# Design review: an antibody Fv against an Acholeplasma N-acetyltransferase

The target is [Ribosomal protein bS18]-alanine N-acetyltransferase from Acholeplasma.

Target sequence: MIIKASKEYIKKIIEIELDALGHTLGESFFELEMDNPFSRIYLYEKDNEFVGYISLRIVDEKAELLNFGVKKLYQNQGIGQKIFSFVLEELKKEKVKTLILEVRSKNHTAIHFYQKFGGKKIHELKNYYGDDDAHIYLLEVK

Starting antibody, VH and VL: VH: QVQLQESGPGLVAPSQSLSITCTVSGFSLTNYGVNWVRQPPGKGLEWLGMIAREGVTSYNSALKSRLSISKDNSKSQVFLKMNSLHTDDTARYYCARLQLLIPAYWGQGTTLTVSS VL: DIVLTQSPASLSASVGETVTITCRASGNVDDGIAWYQQKQGKSPQLLVYYAILLGDGVPSRFSGSGSGTQYSLKINSLQPDDFGSYYCQHSYDSVMTFGGGTKLEIK

Modelled complex:
């Protein structure tokens, strides 16, 4: 089940980020982000536990993905696809035309995932993360 | 609100060293990289270097031997240091936060004059 | 390093005219071009990123185009507030490069 996040769920979001991504945008970030009218943050619940989340911003006809993760135990069960498909439908309803995101070049699973949804690499910056490059992907919202 | 503010010495003698501080608010340096860019009077923009969110630095190759960028995440400060100043280093110095690897949010800049 | 060559270096135009500024890269930049406006005495402001995407709050009379090594910024129906300097920018291999700039002056 997918729900829109509120401030009461910030600690749950951080748990997902730490499990799935190994880092977090942090509590202070989400305190401010929840007050941002351009922000869209959704949680995925399974077995009475929040196991995935996505955070993005929408301005005009463009969306920017801020973070997206599914807890490791729940990966490879189609949960990421359910979350992402839901968001793409929400973006379509809001008449958004593009979604842009940043991903580590060594995150082959995420890259393959975004390519499956029609994403294409439009830019890279070598060694941005130290031992890893940053890639920028663009998806058209159909 | 995303804000960046540069502060520096204003006037420095040749051969001395420069230290400029970029103080940020409205975001965490653990989440975003920061660039340094300068603009000599009447001239264009020149990229100096950057520090990524994980602390990796990159520099303009022509200036690399004289530049050092560091940060203190807990103080929300990014530091630019430049050694062996010349009068040609007279410029307005900007810090700018990255968004999707693009310098998107800029400070107002601080002027450095290198003069004896 | 990628070198960005802007043309023209300066341009005079009247309010209401349409102008185009170009940016040529010394190698393929995969649409990784941004455009900035800098008004006299002000900080640069992002107009366009990744060749075609408008920055937040940027009027639609600004548009970016191009691919490969050739990119353009078009300004339709110039307003008095549009006069100033314009820069293209690209990132390559953890290095960032600005074009030389184009000064847009009122005619």
């Amino acid at each position: 089940m997918i729900i829109k996040a509120s401030k009461e769920y910030i600690k749950k979001i951080i748990e997902i980020e730490l499990d799935a991504l190994g880092h977090t945008l942090g509590e202070s970030f989400f305190e401010l982000e929840m007050d941002n009218p351009f922000s869209r943050i959704y949680l995925y619940e399974k077995d009475n536990e929040f196991v995935g989340y996505i955070s993005l911003r929408i301005v005009d006809e463009k969306a920017e993905l801020l973070n997206f993760g599914v807890k490791k135990l729940y990966q490879n069960q189609g949960i990421g696809q359910k979350i992402f498909s839901f968001v793409l439908e929400e973006l379509k309803k809001e008449k958004v035309k593009t979604l842009i995101l940043e991903v580590r070049s060594k995150n082959h699973t995420a890259i393959h995932f975004y390519q499956k949804f029609g994403g294409k690499k439009i830019h890279e910056l070598k060694n941005y993360y130290g031992d890893d490059d940053a890639h920028i992907y663009l998806l058209e919202v159909k | 609100q995303v804000q960046l503010q540069e502060s520096g010495p204003g006037l420095v003698a040749p051969s001395q060293s420069l230290s400029i501080t970029c103080t940020v608010s409205g975001f965490s340096l653990t989440n975003y990289g920061v660039n340094w860019v300068r603009q000599p009077p009447g001239k264009g923009l020149e990229w100096l270097g950057m520090i990524a969110r994980e602390g990796v630095t990159s520099y303009n190759s022509a200036l690399k031997s004289r530049l050092s960028i560091s940060k203190d995440n807990s103080k929300s400060q990014v530091f630019l240091k430049m050694n062996s100043l010349h009068t040609d280093d007279t410029a307005r110095y900007y810090c700018a936060r990255l968004q999707l690897l693009i310098p998107a949010y800029w400070g107002q800049g601080t002027t450095l004059t290198v003069s004896s | 390093d990628i070198v960005l060559t802007q043309s023209p270096a300066s341009l005079s135009a009247s309010v209401g005219e349409t102008v185009t500024i170009t940016c040529r890269a010394s190698g393929n930049v995969d649409d990784g071009i941004a455009w900035y406006q800098q008004k006299q005495g002000k900080s640069p402001q992002l107009l366009v990123y990744y060749a075609i995407l408008l920055g937040d709050g940027v009027p639609s009379r600004f548009s970016g185009s191009g691919s490969g090594t050739q990119y353009s910024l078009k300004i339709n129906s110039l307003q008095p507030d549009d006069f100033g300097s314009y820069y293209c920018q690209h990132s390559y291999d953890s290095v960032m490069t600005f074009g030389g700039g184009t000064k847009l002056e009122i005619k």

Structures here are predicted and binding outcomes are inferred from scoring their interfaces; nothing has been measured. Residues are numbered sequentially along each chain.

## 1. VH N31R

N31 lies in CDR-H1. Its side chain hydrogen-bonds to the backbone of the target's L25 and rests against that residue. The substitution puts a long, positively charged side chain in its place.

N31R is predicted to be advantageous against the starting design, and it is carried forward. R31 forms a salt bridge with the target's E64, hydrogen-bonds to the backbone of L65 and L66, and lies against L25, F29 and L66. The likely reason is charge: arginine can pair with an acidic residue that asparagine could not neutralize.

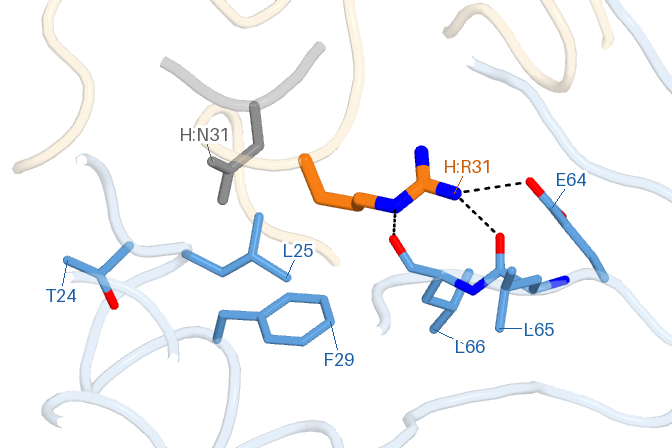
Close-up of VH N31R, with the old side chain in gray, the new one in orange and target residues T24, L25, F29, E64, L65 and L66 in blue. Dashes in these pictures mark polar contacts in a single prediction; the text follows the consensus of the predictions, so the two can differ.

## 2. VL D93G

D93, in CDR-L3, makes only slight contact with the target's L125 and K126. Glycine removes its side chain and its negative charge.

Against the best design so far, this substitution is predicted to be severely damaging, and it is dropped. The model no longer places G93 reliably against the target, so there are no new contacts to interpret. One plausible reason is the loss of a negative charge near the positively charged K126, although the contact it replaces was slight.

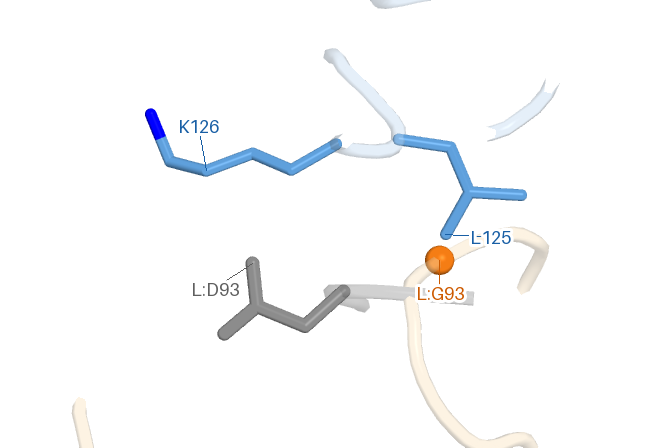
Close-up of VL D93G, the variant laid onto the earlier design's pose, with target residues L125 and K126.

## 3. VL S94N

S94 is the next residue along CDR-L3. Its backbone pairs with the backbone of the target's K126, and its side chain hydrogen-bonds to the backbone of K126, N127 and Y128. Asparagine is larger but still polar and uncharged.

Predicted binding is essentially unchanged relative to the best design so far, which stays in place. N94 keeps the backbone pairing with K126, and its side chain hydrogen-bonds to the backbone of N127 while resting against that residue. The two side chains probably score alike because both can hydrogen-bond here.

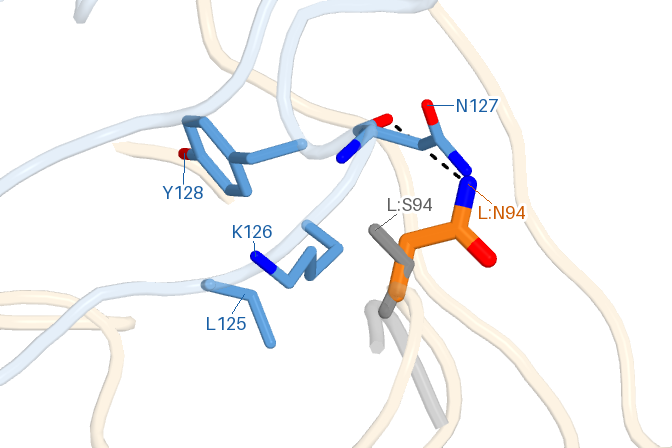
Close-up of VL S94N, with target residues L125, K126, N127 and Y128.

## 4. VH R53K

R53 sits in CDR-H2, lightly touching the target's L66, Y128 and Y129. Lysine keeps the positive charge on a differently shaped side chain.

R53K underperforms the best design so far in silico by a wide margin, and R53 is retained. Yet K53 gains a salt bridge with the target's E102, and the neighboring Y32 of VH gains a hydrogen bond to R57. On the other side of the ledger, T30 of VH no longer rests against L25. That small loss hardly accounts for so large a drop, and the contacts leave the result unexplained.

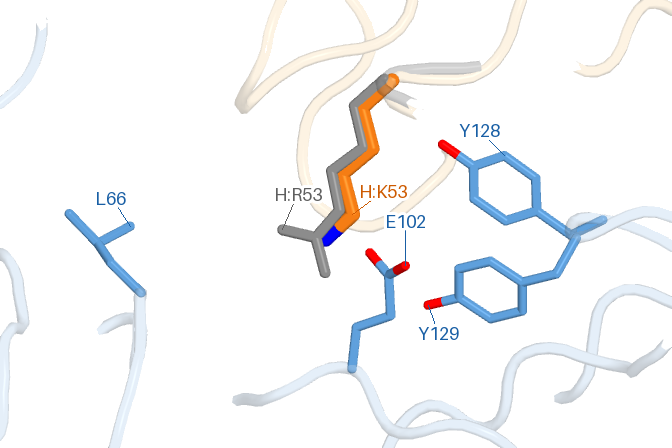
Close-up of VH R53K, with target residues L66, E102, Y128 and Y129.

## 5. VH R53K + VL D93G

This round joins two substitutions already seen singly. As before, R53 lightly touches L66, Y128 and Y129 of the target, while D93 has slight contact with L125 and K126.

The pair is expected to reduce affinity greatly relative to the best design so far, so neither change is kept. The model settles on no dependable placement for K53 or G93. Each substitution also scored far worse alone, and nothing suggests that either one rescues the other.

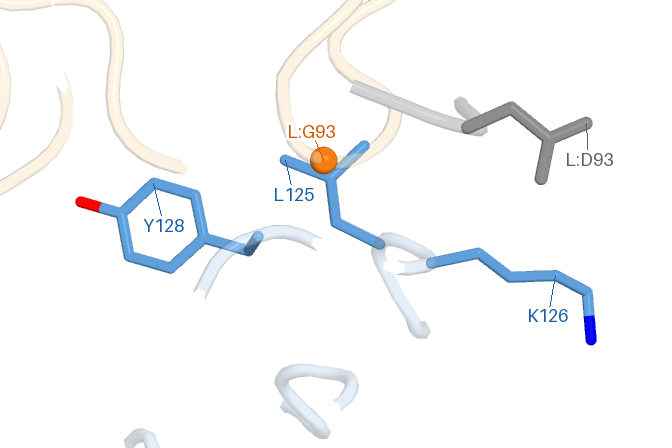
Close-up of VL D93G from the R53K + D93G pair, the variant laid onto the earlier design's pose, with target residues L125, K126 and Y128.

## 6. VL D93G + VL S94N

Here both changes fall side by side in CDR-L3. D93 brushes L125 and K126 of the target; S94 supplies the backbone pairing with K126 and side-chain hydrogen bonds to the backbone of K126, N127 and Y128.

Predicted binding is sharply reduced, and the best design so far stands. Neither new residue has a trustworthy position against the target. Since S94N alone made no real difference and D93G alone was severely damaging, the glycine is the likelier source of the loss.

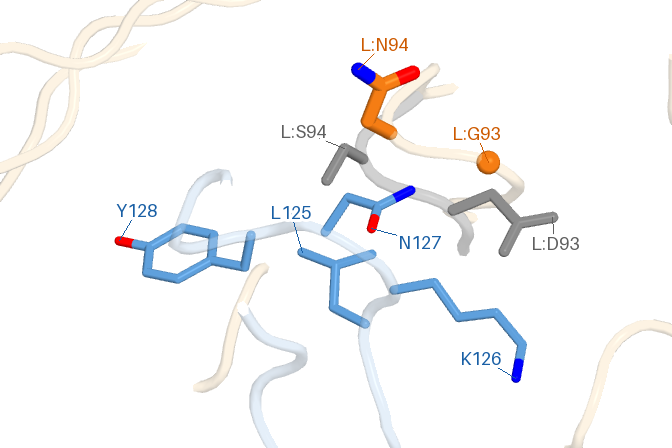
Close-up of VL S94N and VL D93G, the variant laid onto the earlier design's pose, with target residues L125, K126, N127 and Y128.

## 7. VH L100F + VL S91N

L100, in CDR-H3, rests against the target's E64, I100 and L101. S91, in CDR-L3, has slight contact with H123 and L125. The substitutions bring in an aromatic ring on VH and a larger polar side chain on VL.

Together they outperform the best design so far in silico, and both are carried forward. F100 stays against E64 and I100, N91 now rests against L125, and Y32 of VH gains a hydrogen bond and close contact with E64. The added side-chain size may help fill the interface, but this round cannot divide the credit between the two.

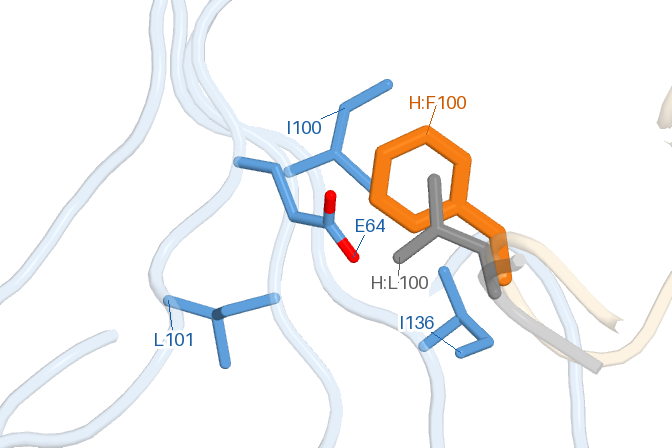
Close-up of VH L100F, with target residues E64, I100, L101 and I136.

## 8. VH R31Y + VH L101Y

R31 holds the salt bridge with the target's E64, hydrogen bonds to the backbone of L65 and L66, and contacts with L25, F29 and L66. L101, in CDR-H3, sits against L125, Y128 and I136. Both become tyrosine.

The pair is predicted to be strongly damaging compared with the best design so far, and is not kept. Y31 still reaches L25, F29, L66 and the backbone of L65, but it has no salt bridge. Y101 gains a hydrogen bond to E102 and broad contact around it, while the VL S94 backbone pairing with K126 disappears. Losing the positive charge beside E64 is a probable contributor, though the two changes are not separated.

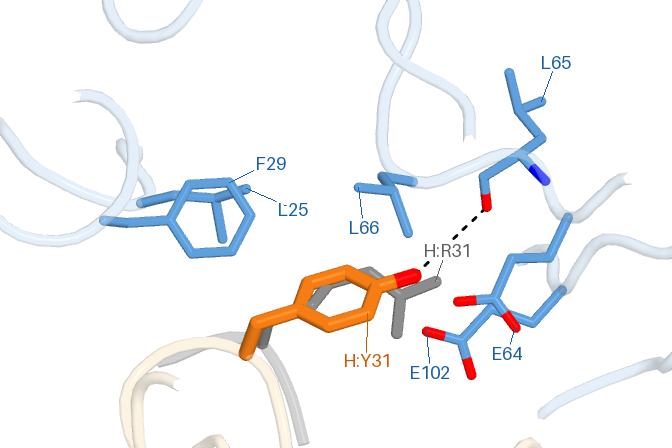
Close-up of VH R31Y, with target residues L25, F29, E64, L65, L66 and E102.

## 9. VH F27I + VH F100L

F27, in CDR-H1, grazes the target's L32. F100 lies against E64 and I100. This round replaces both aromatic residues with aliphatic ones, returning position 100 to its starting leucine.

Measured against the best design so far, the double substitution is expected to reduce affinity, and it is set aside. I27 still only grazes L32, while L100 touches E64, I100 and the target's L101. Y32 of VH loses its contacts with E64, and the S94 backbone pairing with K126 is lost as well. The loss of aromatic bulk at position 100 may matter, but F27I could also contribute.

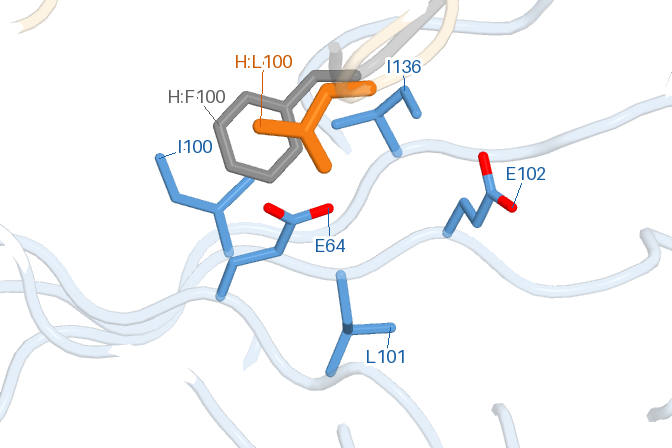
Close-up of VH F100L, with target residues E64, I100, L101, E102 and I136.

## 10. VH R31F + VH A52L

R31 again starts with its salt bridge to the target's E64, its hydrogen bonds to the backbone of L65 and L66, and its contacts with L25, F29 and L66. A52, in CDR-H2, rests against Y128. Both substitutions introduce larger or more hydrophobic side chains.

In silico, the result falls far below the best design so far, which remains unchanged. F31 touches only L25 and L66, and nearby S28 and T30 of VH lose their contacts with F29 and L25. L52 still rests against Y128. An uncharged ring cannot replace arginine's salt bridge, which probably explains part of the loss; the share due to A52L is unknown.

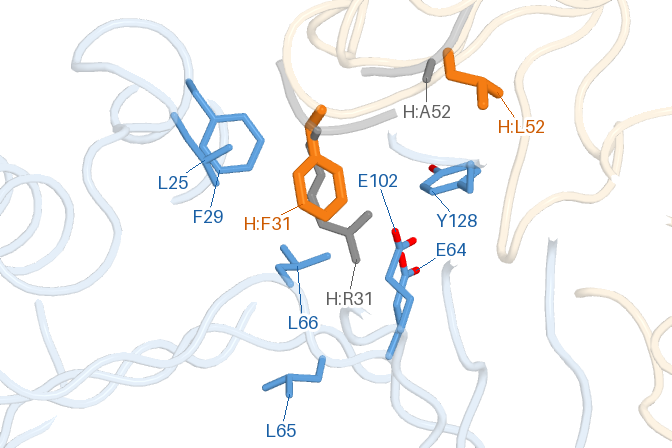
Close-up of VH R31F and VH A52L, with target residues L25, F29, E64, L65, L66, E102 and Y128.

## 11. VH R53K + VH L98E

R53 has light contact with the target's L66, E102, Y128 and Y129. L98, in CDR-H3, slightly touches Y128. Lysine returns at position 53, this time alongside a swap from a hydrophobic to an acidic side chain at position 98.

The combination is predicted to be advantageous over the best design so far, and both substitutions are carried forward. K53 has only light contact with E102 and Y128, whereas E98 hydrogen-bonds to Y128. Elsewhere, Y32 of VH hydrogen-bonds to R57, and D30 of VL hydrogen-bonds to the backbone of E124. A polar partner for Y128 may help, but L98E was never tried alone.

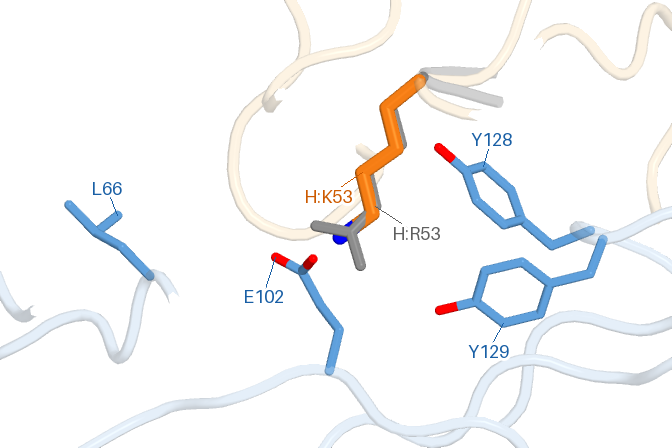
Close-up of VH R53K, with target residues L66, E102, Y128 and Y129.

## 12. VH L101A + VL Y49G

L101 rests against the target's E102, L125, Y128 and I136. Y49, a VL framework residue, slightly touches K62 and I100. Both side chains are cut back.

Predicted binding is reduced relative to the best design so far, and neither change is adopted. A101 reaches only L125, and G49 has no lasting contact. K53 gains a salt bridge with E102, but R31 loses its own to that residue. The smaller hydrophobic surface at position 101 is a reasonable suspect, with Y49G an unresolved second one.

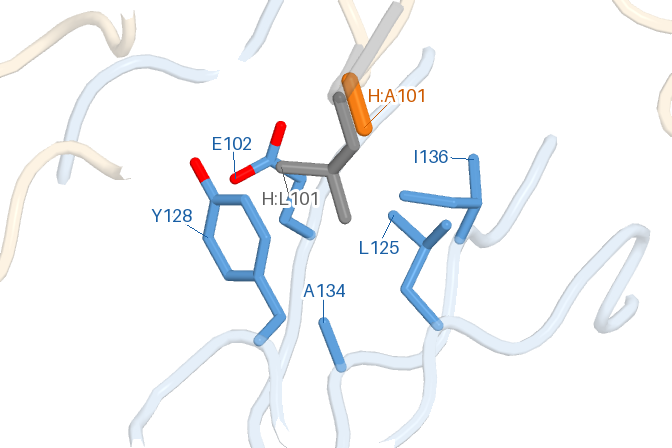
Close-up of VH L101A, with target residues E102, L125, Y128, A134 and I136.

## 13. VL Y50S + VL D56Q

Both positions are in CDR-L2. Y50 lies against the target's H123 and I136, and D56 against V59. Serine removes a large ring; glutamine removes a negative charge.

This pair underperforms the best design so far in silico and is not retained. S50 hydrogen-bonds to H123 but loses I136, and Q56 only skims V59. Hydrogen bonds from D30 and N91 of VL to the H123–E124 stretch also vanish. Reduced contact from the smaller residue at position 50 is a likely factor, though D56Q was changed at the same time.

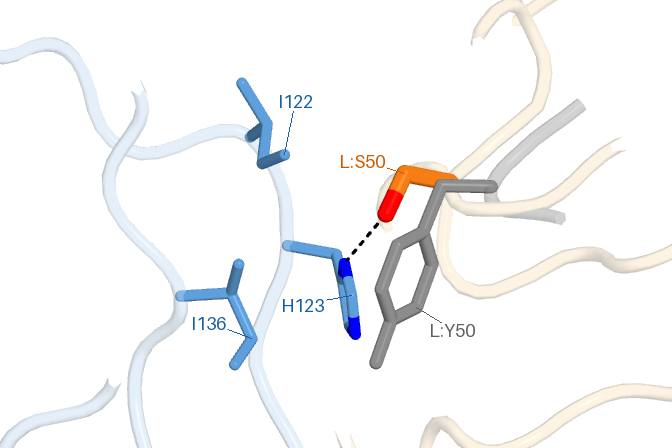
Close-up of VL Y50S, with target residues I122, H123 and I136.

## 14. VH L101N + VL V29N

L101 again begins against E102, L125, Y128 and I136 of the target, while V29, in CDR-L1, slightly touches H123. Asparagine replaces a hydrophobic residue at each position.

The double substitution is predicted to be severely damaging, leaving the best design so far in place. N101 keeps contact with L125 and Y128 but loses E102 and I136; N29 has no steady contact. A polar side chain probably suits the hydrophobic surroundings of position 101 poorly, but V29N may share the blame.

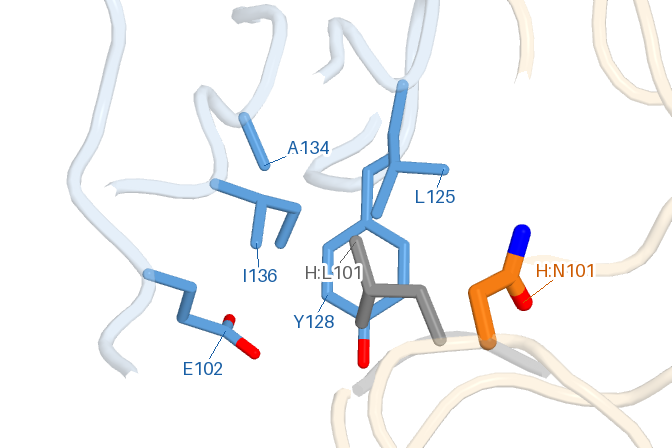
Close-up of VH L101N, with target residues E102, L125, Y128, A134 and I136.

## The best design overall

The best design is the one reached in round 11: VH N31R, R53K, L98E and L100F, with VL S91N. It is predicted to bind far better than the starting antibody, through a confidently modelled interface.

Final antibody, VH and VL: VH: QVQLQESGPGLVAPSQSLSITCTVSGFSLTRYGVNWVRQPPGKGLEWLGMIAKEGVTSYNSALKSRLSISKDNSKSQVFLKMNSLHTDDTARYYCAREQFLIPAYWGQGTTLTVSS VL: DIVLTQSPASLSASVGETVTITCRASGNVDDGIAWYQQKQGKSPQLLVYYAILLGDGVPSRFSGSGSGTQYSLKINSLQPDDFGSYYCQHNYDSVMTFGGGTKLEIK

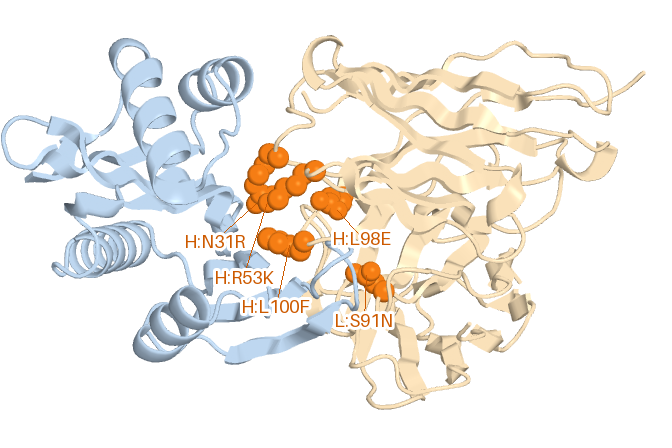
The whole final complex, with the target in pale blue, the binder in pale orange and the side chains that differ from the start as orange spheres.

## What this target wants from a binder

The predictions favor a positive charge at VH 31, where arginine can pair with the target's E64 and E102. Its gain over asparagine was seen alone; tyrosine and phenylalanine fared far worse, though each came with another change.

In CDR-H3, they favor leucine at 101, facing L125, Y128 and I136. Alanine, asparagine and tyrosine all lost ground there, always in pairs. Phenylalanine at 100, against E64 and I100, looks better than leucine, again only from paired changes.

On VL, the predictions favor keeping D93: glycine failed alone and in both pairs. Position 94 accepts serine or asparagine. Tyrosine at 50, against H123 and I136, seems worth keeping, with less certainty.

VH 53 calls for caution. Lysine was severely damaging alone but part of an improvement once L98E accompanied it in a later design, so it is best judged in context. Overall, the predictions advise against removing the charge at VH 31, trimming or polarizing VH 101, or placing glycine at VL 93.